# Side-chain swaps in a minibinder against a CheY-like receiver protein

The chemical problem at this site is that greasy side chains lie right next to charged residues and exposed backbone. A binder has to cover the hydrophobic parts without stranding polar groups that would otherwise hydrogen-bond to water. The target is a CheY-like receiver protein from Sagittula, possibly just one domain of it, and the binder is a 72-residue helical miniprotein.

Target sequence: MKRTPNVIVIEDNDDDYEALTFAFEQDGAAGLDIERCTTAQEAENSLVRLRNRTDIAREDRVLIILDLRLPGLSGFELLKTMRQDPHLRRIPVIVLSSSSNQSDVIESYVTGANAYIRKPRNFDGYLKMVASFRMFWTGCAELPVLG

Starting binder: SERRKFLKKAFKQGLKIRKMVEKVKKNGMESVKDVKLEEDLNILAAPFNDSLKSGKLTEEQEALLKEVEAED

Every structure here is modelled, and every gain or loss is a computed estimate, not a measurement.

At the start, the binder's first helix and the following loop cover target I106, Y109 and V110. Its second helix runs past target N114 to R118 and reaches F133 and F136. Each mutant is compared with the baseline, meaning the best design so far. Swaps always refer to the binder.

## N49R

Binder N49, in helix 2, only grazes target R83, G112, A113 and N114. The mutant with arginine here ranks lower.

R49 hydrogen-bonds to the backbone of target Y109, and binder Q61 picks up target C140. Those gains may not pay for crowding a long, charged side chain into a spot near the target's own R83. The starting design remains the baseline.

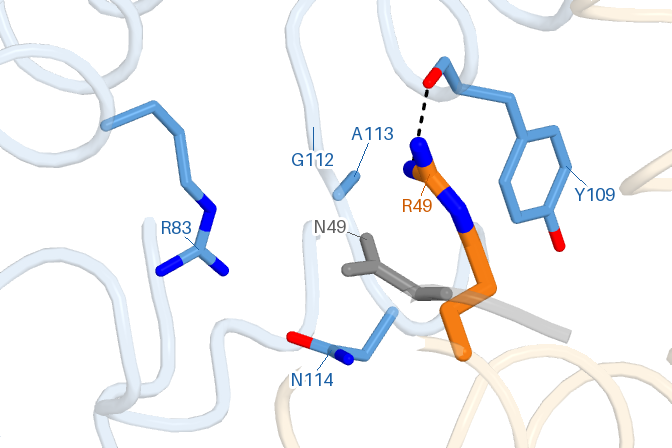
N49R beside target R83, Y109 and G112 to N114, with the old side chain gray, the new one orange and target residues blue. Here and below, any dashes link polar atoms that lie close in one sampled model; the description keeps to bonds found in a majority of the models.

## D50Q and K53R

Both positions are in helix 2, where D50 brushes target R90 and K53 has no lasting contact. The pair comes out ahead in the prediction.

The binder repositions, with Q50 hydrogen-bonding to target N114 and the R90 backbone. R53 lies against target R83, despite their like charges, and bonds to the G112 backbone. Binder N49 gains a bond to the N114 backbone, while F11, A46 and S51 each lose a contact. The new polar network probably outweighs those losses, though neither swap can be credited alone. Both enter the baseline.

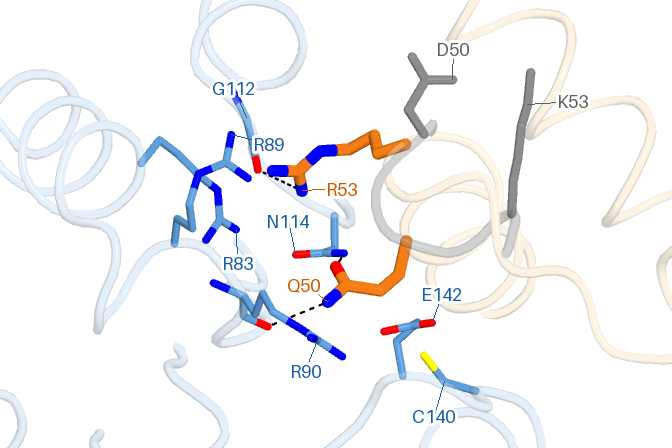
D50Q and K53R near target R83, R90, G112 and N114, with the old binder laid onto the new pose.

## I43G and Q50E

In helix 2, I43 nestles among target I94, I117, S132 and F133, while Q50 bonds to target R90 and N114. Computed binding goes down.

In an altered pose, G43 makes a backbone hydrogen bond to target W137, and E50 holds nothing consistently. Glycine leaves the hydrophobic patch unfilled, and glutamate lacks the amide NH2 that can donate to a backbone carbonyl. Either could explain the drop, and neither is kept.

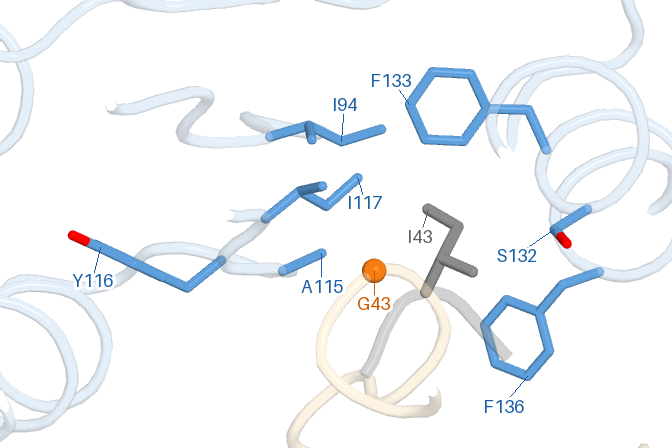
I43G among target I94, I117, S132, F133 and F136.

## V21P

V21, in helix 1, rests on target Y109 and V110. The proline mutant is far inferior by the score.

The model cannot place this binder reliably, so there are no new contacts to interpret. Proline has no backbone NH and likely disrupts the helix that presents this hydrophobic face. Valine stays.

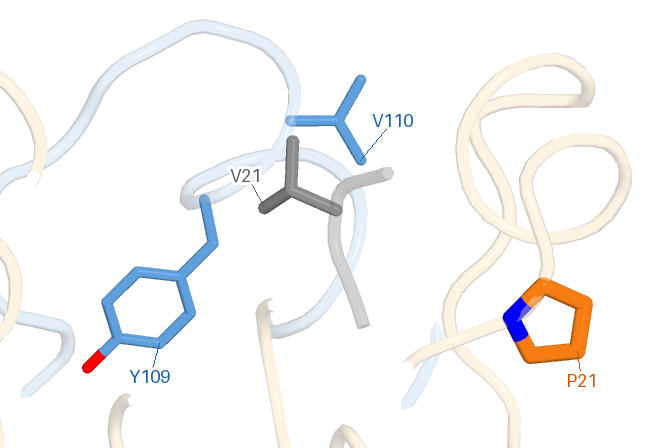
V21P by target Y109 and V110, with the mutant laid onto the earlier design's pose.

## I17V and A46S

I17 in helix 1 touches target Y109, and A46 in helix 2 sits against target N114 and F136. Together the swaps are predicted to diminish binding sharply.

V17 still reaches Y109. The binder moves, and S46 hydrogen-bonds to the backbone of target N114 and A115 and touches W137 instead of F136. More hydrogen bonds need not mean a better fit. The hydroxyl may force a poorer seating, but the shorter V17 could also contribute. Both are dropped.

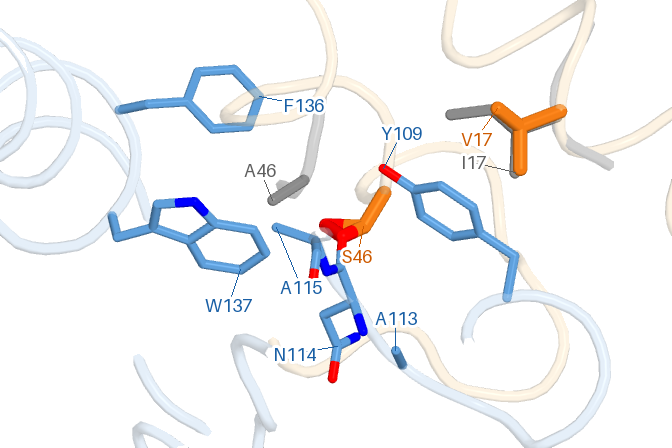
I17V and A46S with target Y109, N114, A115, F136 and W137.

## S54G and Q61Y

In the current baseline, neither S54, in the loop after helix 2, nor Q61, in helix 3, keeps hold of the target. This mutant ranks higher.

With the binder reseated, Y61 lies over target G139 and hydrogen-bonds to the M135 backbone. G54 just skims target R90 and P144. Binder L7, N42 and L44 gain packing, while L37 leaves target Y109 and Q50 loses its bond to N114.

A flat ring suits a target glycine, which has no side chain in the way, and G54 may help the binder's loop turn. Their shares can't be separated, and both are carried forward.

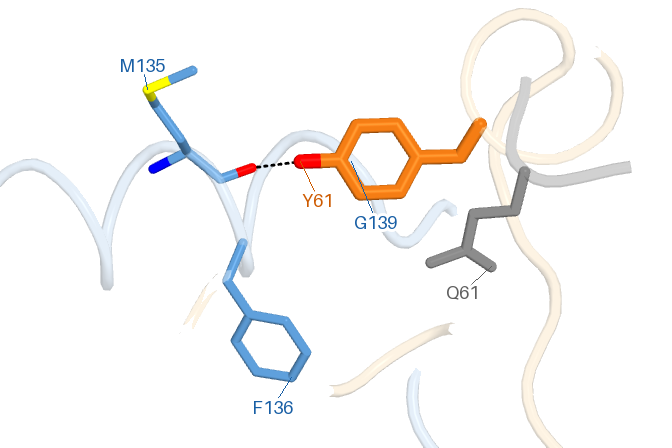
Q61Y at target M135, F136 and G139, with the old binder laid onto the new pose.

## A46P and T58V

A46 contacts target N114 and F136. T58, in the loop before helix 3, touches target G139 and A141 and bonds to the G139 backbone through both its backbone and its side chain. The mutant comes out far behind in the prediction.

P46 loses its hold on the target, and V58 switches to target C140. A second proline beside binder P47 may distort this stretch, while valine lacks threonine's hydroxyl. With both changes at once, the cause is uncertain. The baseline stands.

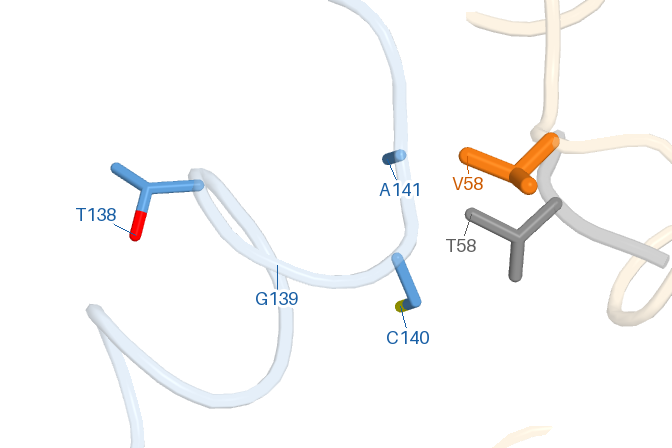
T58V alongside target T138, G139, C140 and A141.

## E39D and T58N

E39, in helix 2, forms a salt bridge with target R118, and T58 holds target G139. Computed binding falls steeply.

D39 keeps the salt bridge, and N58 keeps the backbone pairing with G139 while bonding to the target's T138 backbone. However, the binder settles differently, with N42 losing target I117 and I43 losing M129. Perhaps the shorter acid pulls helix 2 out of place, but the contacts don't single out either swap. Neither is retained.

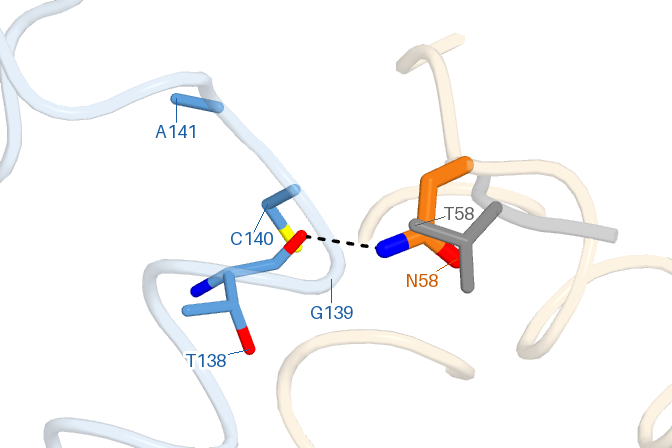
T58N next to target T138, G139, C140 and A141.

## R53D

At this stage, R53 at the end of helix 2 makes only glancing contact with target R90. Reversing its charge gives a mutant that ranks much lower.

D53 forms a salt bridge with target R89 and touches R90, which looks attractive. Meanwhile, binder T58 loses both hydrogen bonds to target G139, and L44 loses S132. An exposed salt bridge is often worth little, and this one may come at the expense of the neighboring loop. Arginine stays.

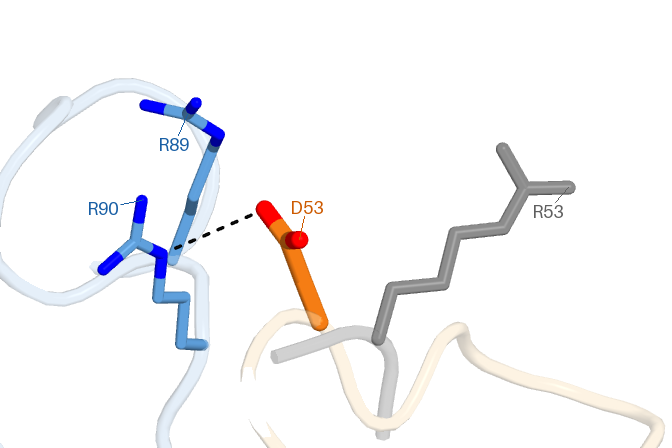
R53D near target R89 and R90.

## A46N

This swap changes only the helix 2 alanine that sits against target N114 and F136. It is predicted to diminish binding substantially.

N46 hardly reaches N114, and binder N42, I43 and L44 all lose packing contacts. The likely reading is that there is little room here for anything bigger or more polar than a methyl group, which also fits the serine and proline mutants. A46 is kept.

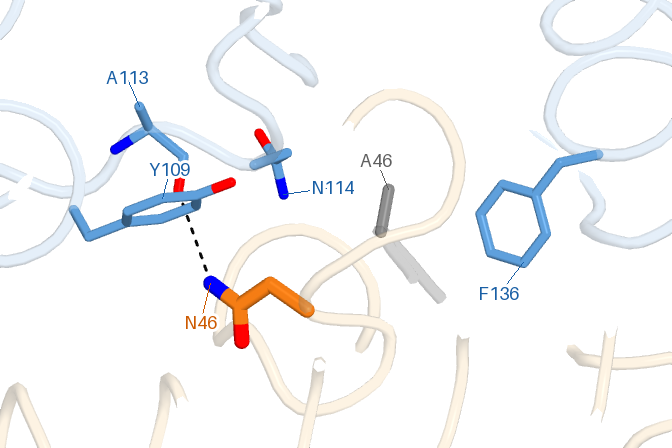
A46N with target Y109, A113, N114 and F136.

## D40E and L52P

Both sit in helix 2, with D40 grazing target S132 and L52 lying against target P92 and F136. By the score, the mutant is markedly inferior.

E40 finds no regular partner, P52 merely brushes target R89, and binder L7, L44 and A46 lose contacts. Replacing a well-placed leucine with a helix breaker is the likelier culprit, although D40E isn't tested alone. The baseline is unchanged.

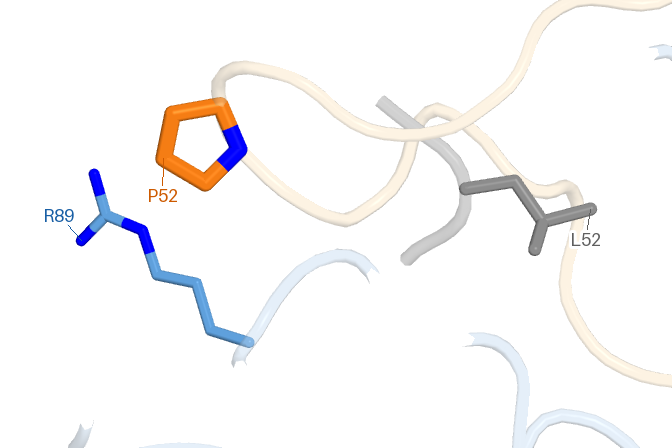
L52P near target R89, with the old binder laid onto the new pose.

## M29F

M29, in the loop after helix 1, lies across target I106 and E107. With phenylalanine, computed binding goes down a long way.

F29 touches the same two residues, so the local contacts don't explain the result. Farther off, binder L7, N42 and I43 lose packing, which may mean that a rigid ring seats the binder less well than flexible methionine. The swap is discarded.

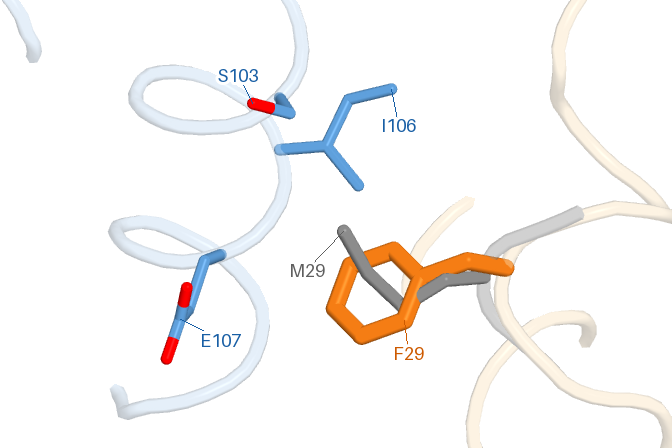
M29F against target S103, I106 and E107.

## M29H and E39L

Here the loop methionine on target I106 and E107 changes along with the helix 2 glutamate paired with target R118. The mutant comes out behind in the prediction.

In a shifted arrangement, H29 hydrogen-bonds to E107 but gives up I106. L39 trades the salt bridge for contact with target S100 and V105. Binder N42, I43 and L44 again lose packing, and the new contacts apparently don't compensate. Neither swap goes forward.

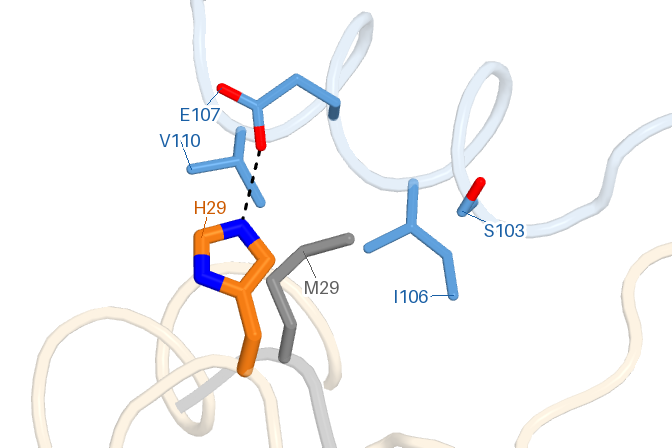
M29H by target S103, I106, E107 and V110.

## N49L

In the present baseline, N49 in helix 2 hydrogen-bonds to the backbone of target N114. Leucine is predicted to boost binding.

L49 tucks against target Y109 and N114. Binder L37 regains Y109, and Q50 engages target R90 and P92, although I43 loses F136 and T58 loses one bond to G139.

Leucine is about the size of asparagine, favors helices and can bury itself beside the tyrosine ring. That seems to be worth more than the lost hydrogen bond, and it fits the earlier setback with charged arginine. L49 joins the baseline.

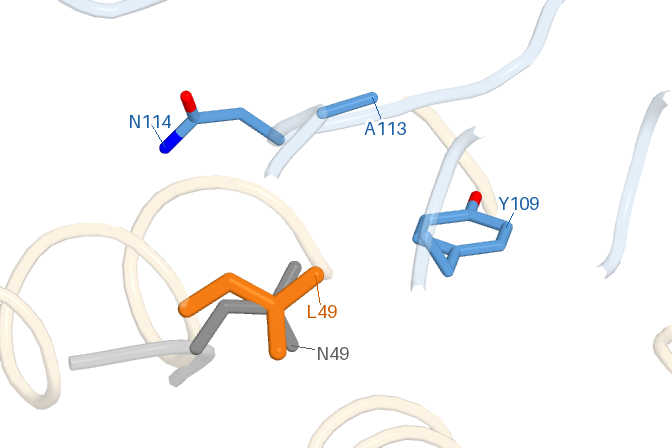
N49L with target Y109, A113 and N114.

## Q50M

Q50, the next residue in helix 2, now touches target P92 and hydrogen-bonds to N114 and the R90 backbone. The methionine mutant ranks far lower.

M50 turns toward target W137 and A141 and makes neither bond. Binder R53 also loses its bond to target G112, and I43 and L57 lose packing. Taken with the glutamate mutant, this suggests that the position needs a hydrogen-bond donor. Glutamine stays.

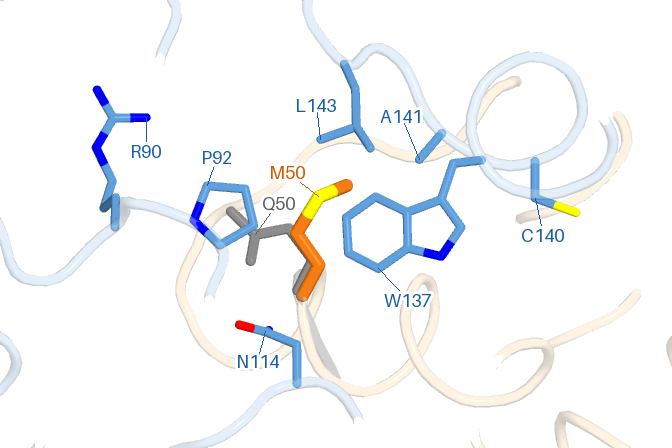
Q50M among target R90, P92, N114, W137 and A141.

## M20A

M20, in helix 1, spans target I106 and Y109. Trimming it to alanine puts the mutant well behind in the prediction.

A20 no longer holds either residue, and binder I43 and L57 lose contacts too. A methyl group is probably too short to cover this hydrophobic surface, so methionine is retained.

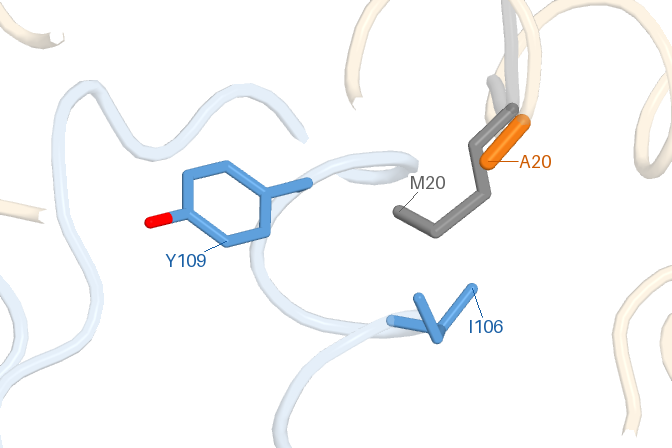
M20A facing target I106 and Y109.

## What the target wants

The best design overall carries N49L, D50Q, K53R, S54G and Q61Y. It ranks far higher than the start, and its interface is predicted with confidence.

Final binder: SERRKFLKKAFKQGLKIRKMVEKVKKNGMESVKDVKLEEDLNILAAPFLQSLRGGKLTEEYEALLKEVEAED

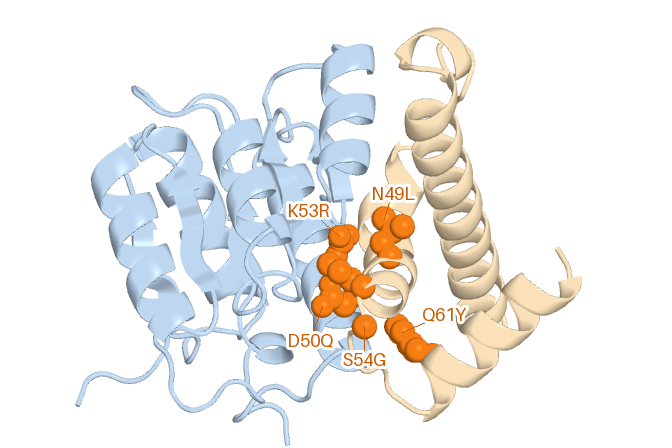
The whole final complex, with the target pale blue, the binder pale orange and side chains that differ from the start as orange spheres.

The predictions favor broad hydrophobic cover over target I106, Y109 and V110, supplied by binder I17, M20, V21, V24, M29 and L49. Methionine beats alanine at 20 and phenylalanine at 29, and leucine beats asparagine at 49. In helix 2, they favor a small alanine at 46 against target N114 and F136. They also favor keeping I43 against target I117, M129 and F133, though it was only changed in a pair.

Around the edges, the favored designs address the target's backbone. Binder Q50 bonds to target R90, R53 to G112, T58 to G139 and Y61 to M135, while E39 pairs with the R118 side chain. Of these, only Q50 and R53 are supported by single swaps.

The predictions argue against prolines in the binding helices, shrinking hydrophobic anchors, enlarging position 46, and placing arginine at 49 or aspartate at 53. They also warn against judging a swap by one new hydrogen bond or salt bridge, since several mutants gain one and still rank lower.